Mutating a nanobody against a GntR family regulator

The target was a GntR family transcriptional regulator from Nocardiopsis, or possibly one domain of it.

Target sequence: MTTPLPDGYGPNSRIKEGPEPKYVQLAAILAARIDRGDFPEDTPLPSVAKLQTAYGVSRGTAQRAVSVLAEHGRVRVSNGKGAWPVHT

Starting nanobody, numbered sequentially along the chain: EVQLVESGGGLVQAGGSLRLSCAASGFTFSKYIMTWYRQAPGKEREWVAAIDSLGFTDYADSVKGRFTISRDNSKNTVYLQMNSLKPEDTAVYYCNVLDFRRGRGALRYWGQGTQVTVSS

Predicted complex (target, then binder):
């Protein structure tokens, strides 16, 4: 892979091998999807299992991506129940 | 505004070591993923290492076992310890932050880079 990394990620971006850790890529994509309004009021993000399938990533990668979003205040996590976008 | 300033580059013989520093400002450093990239002459920029807010690290295969990324949140600084350097490690090294703050999407900010030259 020889393409320079983009300045950011869009809601339709795909996970790629090699340019940076997959959990970083996934967090950026989900942040873009939140910003686009993919998860309107009371709509949670896809489950970790659904993220694995949708993006072709491991469970650990999907979990780390959601944790990054929670740390940056982009989602609220309810243990065992899911993750919801933080709306303002 | 986000500012990233790399330092610590230089000329070193193969097998030697260098430690790079990246001083950061303009964001809450402790919450962000910090990464190192490099770009060799005539080649495309490649990812080297990342460290997240919890201290978990990840490395490109080409540097595993030789490079160690670390952070000091009290100094808003990320480091790259480079051991067993090879001529192939010659590049300009950049630190980078991916900004997840609300209203900015996922934007990437780069430092100006520091030159590392490894002679045989």
């Amino acid at each position: 892979m020889t393409t320079p990394l983009p300045d950011g990620y869009g809601p339709n971006s795909r996970i790629k091998e090699g340019p940076e850790p997959k959990y970083v890529q996934l967090a950026a994509i989900l942040a873009a999807r939140i910003d686009r309004g993919d998860f309107p009021e009371d709509t949670p993000l896809p489950s970790v299992a659904k993220l694995q399938t949708a993006y072709g990533v491991s469970r650990g990668t999907a979990q780390r991506a959601v944790s990054v979003l929670a740390e940056h205040g982009r989602v609220r996590v309810s243990n065992g129940k899911g993750a919801w976008p933080v709306h303002t | 505004e986000v500012q990233l300033v790399e330092s610590g580059g230089g000329l070193v013989q193969a097998g030697g070591s260098l430690r790079l520093s990246c001083a950061a400002s303009g964001f809450t450093f402790s919450k962000y993923i910090m990464t190192w990239y490099r770009q060799a002459p005539g080649k495309e920029r490649e990812w080297v290492a990342a460290i997240d807010s919890l201290g978990f690290t990840d490395y490109a295969d080409s540097v595993k076992g030789r490079f160690t990324i670390s952070r000091d949140n009290s100094k808003n600084t990320v480091y790259l310890q480079m051991n067993s350097l090879k001529p192939e490690d010659t590049a300009v090294y950049y630190c980078n932050v991916l900004d997840f703050r609300r209203g900015r999407g996922a934007l990437r900010y780069w430092g100006q880079g520091t030159q590392v030259t490894v002679s045989s």

All structures and effects on binding described here were predicted by computer, not measured.

1. The first design changed the nanobody's phenylalanine 56 to leucine and aspartate 58 to histidine in CDR2, and arginine 101 to proline in CDR3. Asp58 had rested on target Pro21, while Phe56 and Arg101 had only grazed target Arg64 and Arg74, respectively. The design was predicted to bind far better than the start and became the incumbent, the best design so far. Leu56 remained peripheral, His58 lay against target Pro21 and Tyr23, and the Pro101 backbone hydrogen-bonded to target Arg74. Other CDR3 residues also gained contacts. Broader packing or a stiffer loop may have helped, but no mutation could be credited individually.

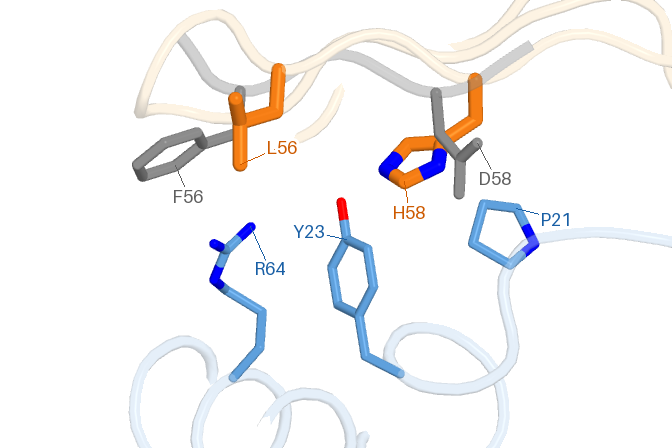
Aspartate 58 to histidine and phenylalanine 56 to leucine, with old side chains in gray, new ones in orange, and target Pro21, Tyr23 and Arg64 in blue. Each close-up shows one of several predicted models, with close polar atoms joined by dashes; the discussion ignores those that don't recur across predictions.

2. In CDR1, tyrosine 32 to glutamine replaced a ring that lay against target His72. This design ranked lower than the incumbent. Gln32 scarcely reached the histidine, and the hydrogen bond between nanobody Tyr37 and target Glu20 disappeared. Position 32 probably needed a side chain large enough to cover His72.

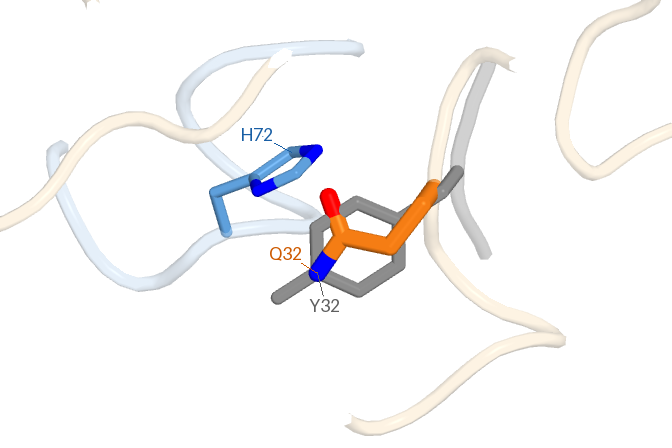
Tyrosine 32 to glutamine, beside target His72.

3. Leucine 54 to alanine shortened a CDR2 residue that made only light contact with target Arg64. The result was a far poorer predicted binder. Ala54 had no lasting contact with the target, and nanobody Arg102 lost a hydrogen bond to the backbone of target Gly73. Leucine may have helped to position Arg64, although so light a contact did not explain the size of the drop.

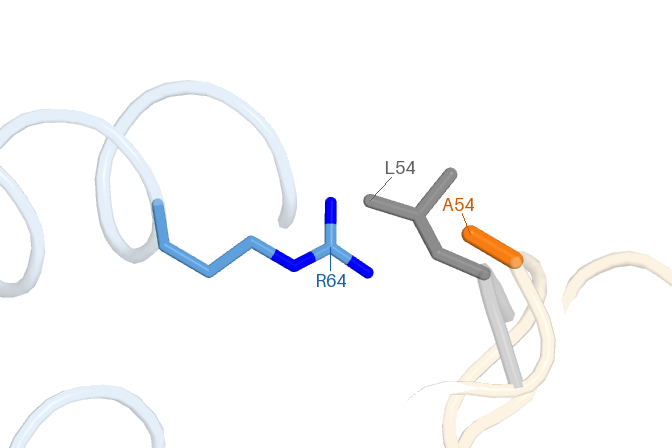
Leucine 54 to alanine, near target Arg64.

4. Aspartate 99 to glutamate lengthened a CDR3 side chain that brushed target His72. The mutation was predicted to destabilize the complex greatly. Glu99 kept the negative charge but found no steady partner on the target, suggesting that the shorter reach of aspartate suited the local geometry.

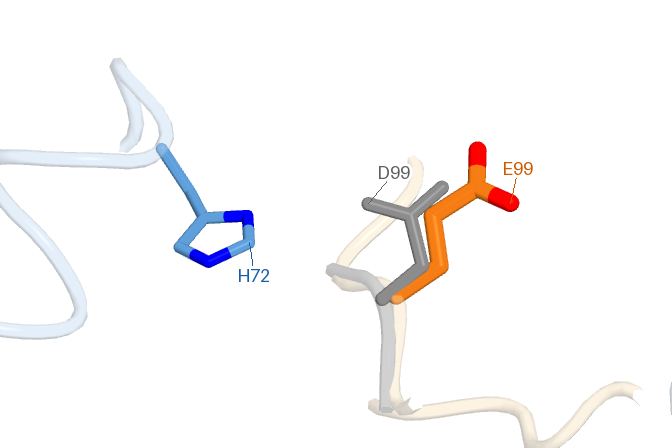
Aspartate 99 to glutamate, with target His72.

5. Alanine 106 to serine added a hydroxyl group in CDR3. The alanine had nestled against target Asp7 and Ala28 and shared a backbone hydrogen bond with Asp7. Predicted to bind better, this design became the incumbent. Ser106 retained the backbone bond and the Ala28 contact, and nanobody Phe100 now touched Ala28 too. A small polar side chain plausibly suited the neighboring aspartate without crowding the loop.

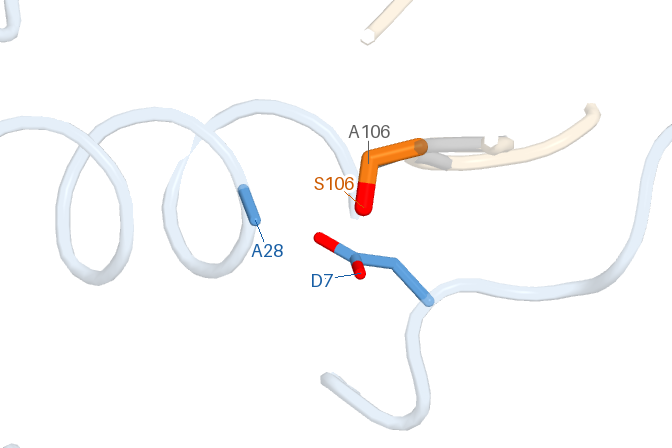
Alanine 106 to serine, alongside target Asp7 and Ala28.

6. Arginine 108 to glutamate reversed a charge in CDR3. The arginine had formed salt bridges with target Asp7 and Glu20, and its backbone had hydrogen-bonded to that of target Leu5. The design ranked far lower, and no reliable binding arrangement emerged. Placing a carboxylate between two acidic residues probably turned attraction into repulsion.

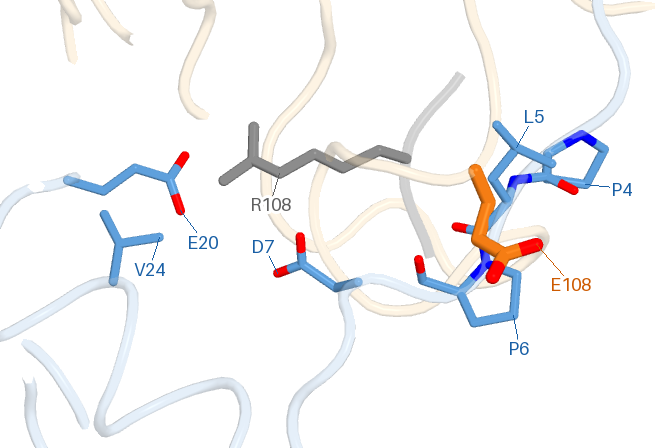
Arginine 108 to glutamate, overlaid on the incumbent's pose near target Leu5, Asp7 and Glu20.

7. One design combined lysine 31 to phenylalanine in CDR1 with proline 101 to leucine and glycine 103 to leucine in CDR3. Lys31 had skimmed target Glu71 and His72, while the backbones of Pro101 and Gly103 had hydrogen-bonded to target Arg74 and Asp35, respectively. The combination was predicted to bind far worse, and its placement on the target was uncertain. Replacing proline and glycine could have reshaped CDR3, but the loss of lysine could equally have been responsible.

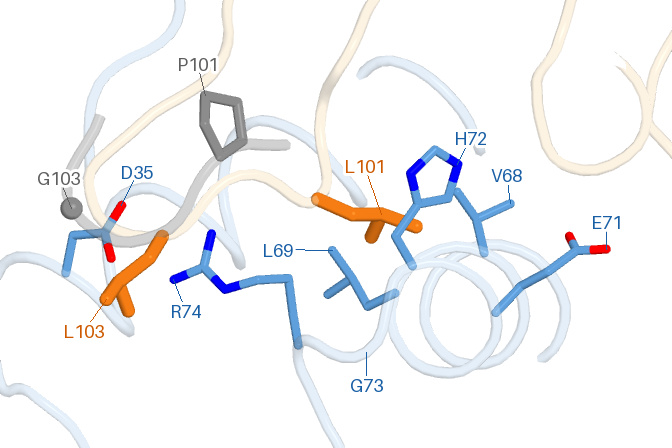
Proline 101 to leucine and glycine 103 to leucine, overlaid on the incumbent's pose near target Asp35, His72 and Arg74.

8. Arginine 108 to serine put a short, neutral side chain in place of the one bridging target Asp7 and Glu20. This was a much poorer predicted binder, with no well-defined position on the target. Since serine introduced no repulsive charge, losing the arginine's salt bridges and packing appeared to be costly in itself.

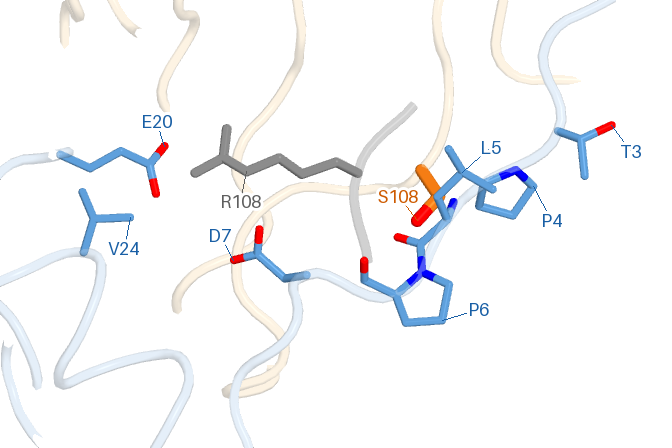
Arginine 108 to serine, superimposed on the incumbent's pose beside target Leu5, Asp7 and Glu20.

9. Lysine 31 to leucine altered only the CDR1 residue at the fringe of target Glu71 and His72. The design ranked far below the incumbent and could not be placed with confidence. The lysine's sparse contacts did not account for this, although its positive charge may have attracted Glu71 from a distance.

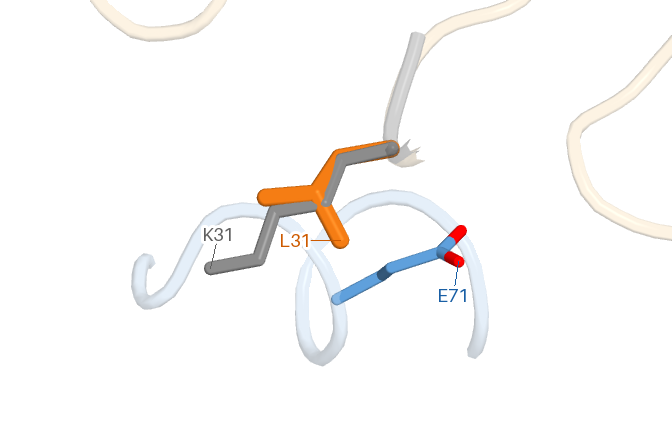
Lysine 31 to leucine, overlaid on the incumbent's pose near target Glu71.

10. Lysine 31 to asparagine, leucine 56 to methionine and proline 101 to arginine changed all three CDRs together. Lys31 had lightly touched target Glu71 and His72, Leu56 had grazed target Arg64, and the Pro101 backbone had bonded to target Arg74. The mutations were predicted to destabilize the complex severely, leaving its geometry unresolved. Their effects could not be separated, although the result again fitted a preference for lysine at position 31.

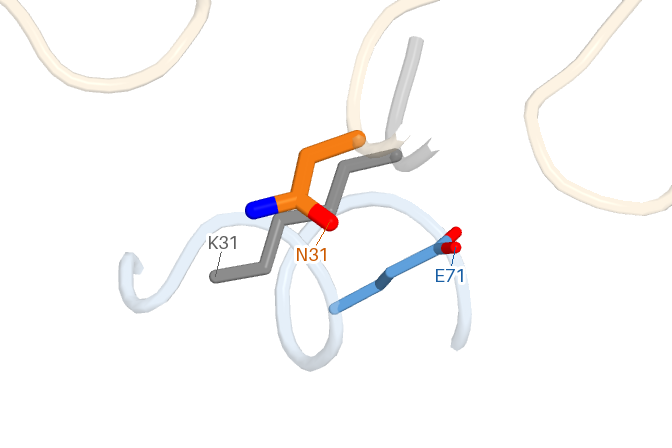
Lysine 31 to asparagine, with target Glu71.

11. Arginine 108 to leucine substituted a hydrophobic side chain for the salt-bridge partner of target Asp7 and Glu20. The design was predicted to bind much worse, and no dependable model of the complex resulted. Acidic, small polar and hydrophobic replacements had now all ranked far lower, which pointed to a need for a long, positively charged side chain.

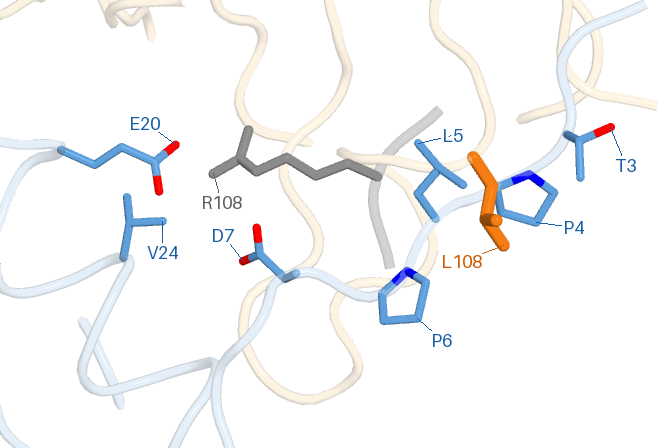
Arginine 108 to leucine, set onto the incumbent's pose among target Leu5, Asp7 and Glu20.

12. Aspartate 52 to glutamate extended the CDR2 residue that formed a salt bridge with target Arg64. The design ranked far lower, and its orientation on the target was unclear. With the charge unchanged, the likely cause was geometric: an extra methylene group could have pushed the carboxylate out of line with the arginine.

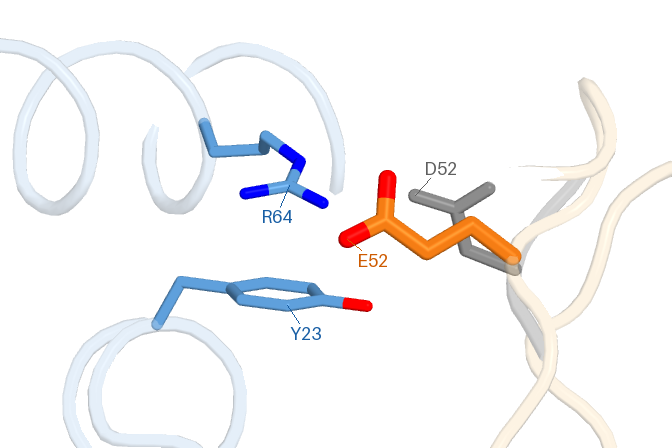
Aspartate 52 to glutamate, overlaid on the incumbent's pose beside target Tyr23 and Arg64.

13. Tyrosine 32 to arginine exchanged the CDR1 ring resting on target His72 for a long, basic side chain. The design was a better predicted binder and became the incumbent. Arg32 preserved the His72 packing and added a hydrogen bond to the backbone of target Glu71. Nanobody Ser53 gained a hydrogen bond to target Arg64, while nanobody Tyr37 lost its contacts with target Glu20. Unlike glutamine, arginine seemed long enough both to cover the histidine and to reach a backbone carbonyl.

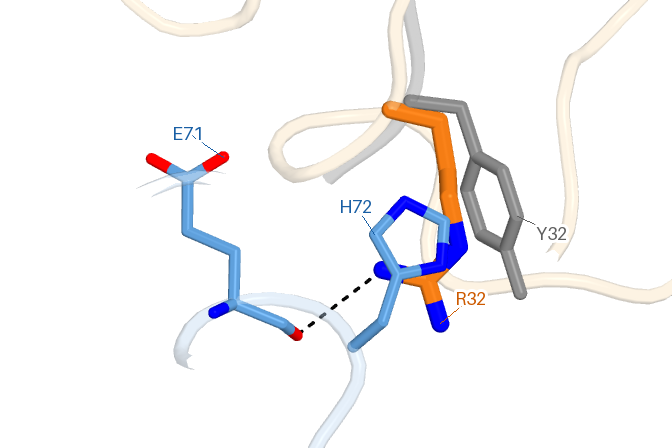
Tyrosine 32 to arginine, next to target Glu71 and His72.

14. Leucine 98 to proline changed a residue at the base of CDR3 that had only glancing contacts with target Asp7, Val24 and His72. Predicted binding was far worse than for the new incumbent, and no convincing bound arrangement was found. Proline restricts the backbone and lacks an amide hydrogen, so it may have distorted the start of the loop.

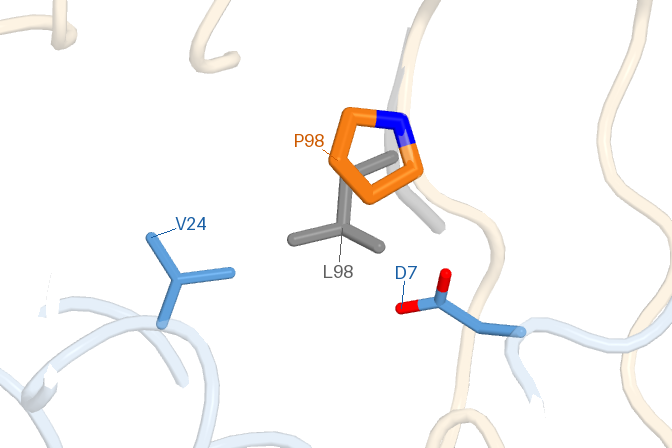
Leucine 98 to proline, superimposed on the incumbent's pose near target Asp7 and Val24.

15. Tyrosine 109 to arginine replaced a CDR3 ring that leaned on target Thr2 and Pro4. The mutation was predicted to destabilize the complex greatly. Arg109 made no persistent contact, and the backbone bonds from nanobody Ser106 to target Asp7 and from nanobody Arg108 to target Leu5 vanished, as did the bond from nanobody Arg32 to target Glu71. The ring had probably helped to hold the target's N-terminal segment alongside CDR3.

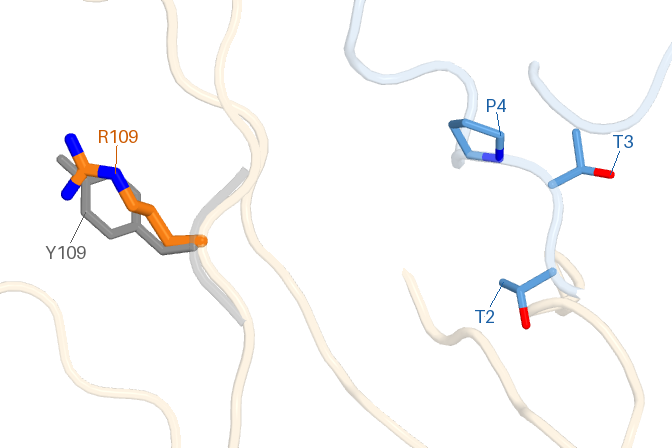
Tyrosine 109 to arginine, with target Thr2, Thr3 and Pro4.

16. Phenylalanine 100 to leucine, proline 101 to leucine and tyrosine 109 to alanine were combined in CDR3. Phe100 had sat among target Ala27, Ala28, Ala31, Val68, Leu69 and His72. Pro101 had brushed target Asp35 and Arg74, and Tyr109 had covered target Thr2 and Pro4. The design ranked far lower and had no trustworthy placement. Removing both aromatic rings plausibly cost much nonpolar packing, though no single mutation could be blamed.

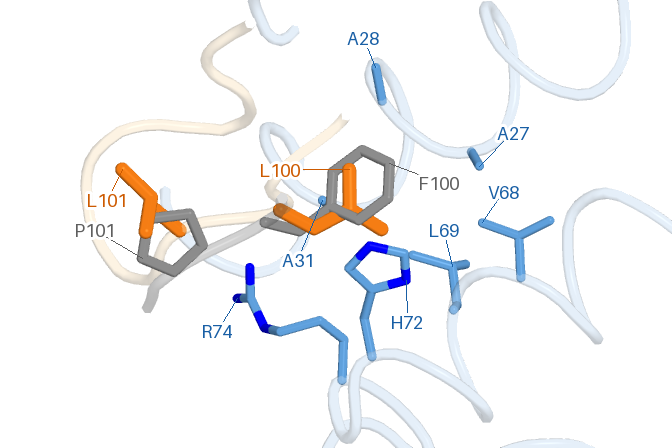
Phenylalanine 100 to leucine and proline 101 to leucine, among target Ala27, Ala28, Ala31, Val68, Leu69, His72 and Arg74.

17. Leucine 98 to tryptophan enlarged the CDR3 residue that lay just within reach of target Asp7, Val24 and His72. The result was a far poorer predicted binder. Trp98 pressed against target Asp7, Tyr9, Glu20 and Val24, and some contacts formed elsewhere, but nanobody Arg32 and Ser106 lost their hydrogen bonds to the target backbone. The bulky ring may have gained its packing by displacing more useful interactions.

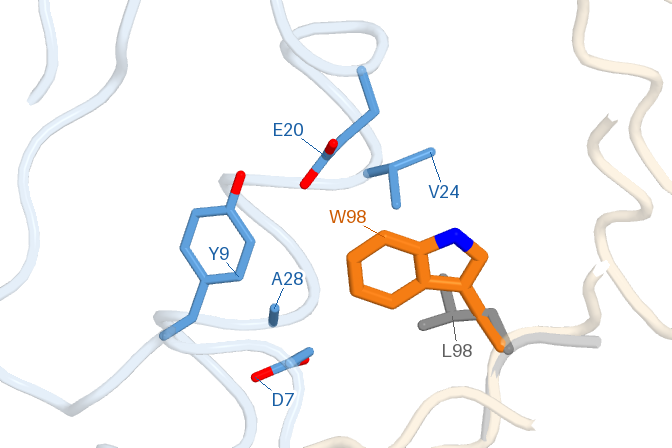
Leucine 98 to tryptophan, with target Asp7, Tyr9, Glu20 and Val24.

Design 13 was the best overall and was predicted to bind far better than the starting nanobody. It carried tyrosine 32 to arginine, phenylalanine 56 to leucine, aspartate 58 to histidine, arginine 101 to proline and alanine 106 to serine.

Final sequence: EVQLVESGGGLVQAGGSLRLSCAASGFTFSKRIMTWYRQAPGKEREWVAAIDSLGLTHYADSVKGRFTISRDNSKNTVYLQMNSLKPEDTAVYYCNVLDFPRGRGSLRYWGQGTQVTVSS

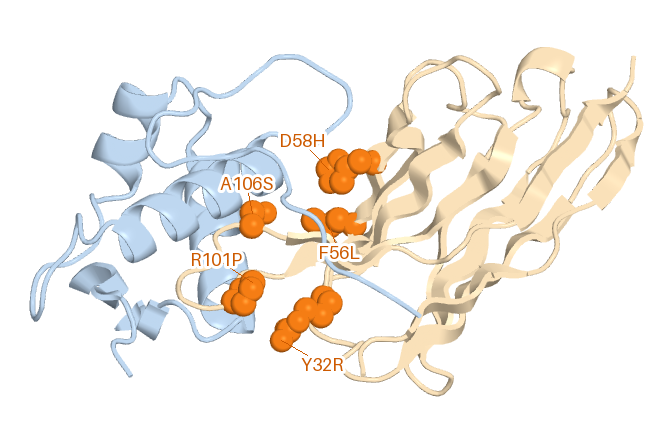
The whole final complex, with the target in pale blue, the nanobody in pale orange and the side chains that differ from the start as orange spheres.

The predictions favored a binder whose CDR3 engaged both the target's helices and its N-terminal segment. Nanobody Phe100 covered a largely nonpolar patch on the helices, although it was never mutated alone. Along the N-terminal segment, the preferred binder residues were a small polar serine at 106, hydrogen-bonded to target Asp7 in the final model, an arginine at 108 to pair with target Asp7 and Glu20, and an aromatic tyrosine at 109 against target Thr2 and Pro4.

Elsewhere on the nanobody, the predictions favored lysine at 31, a long arginine at 32 beside target Glu71 and His72, and leucine at 54 near target Arg64. Short acidic side chains suited positions 52 and 99, facing target Arg64 and His72, respectively. Framework Trp47 covered target Pro19 to Pro21 but went untested, and nanobody Leu56, His58 and Pro101 were supported only as a group. The changes to avoid, by these predictions, were removing the positive charge at 31 or 108, lengthening either aspartate, shortening the side chain at 32 or 54, giving up the ring at 109, and placing proline or tryptophan at 98.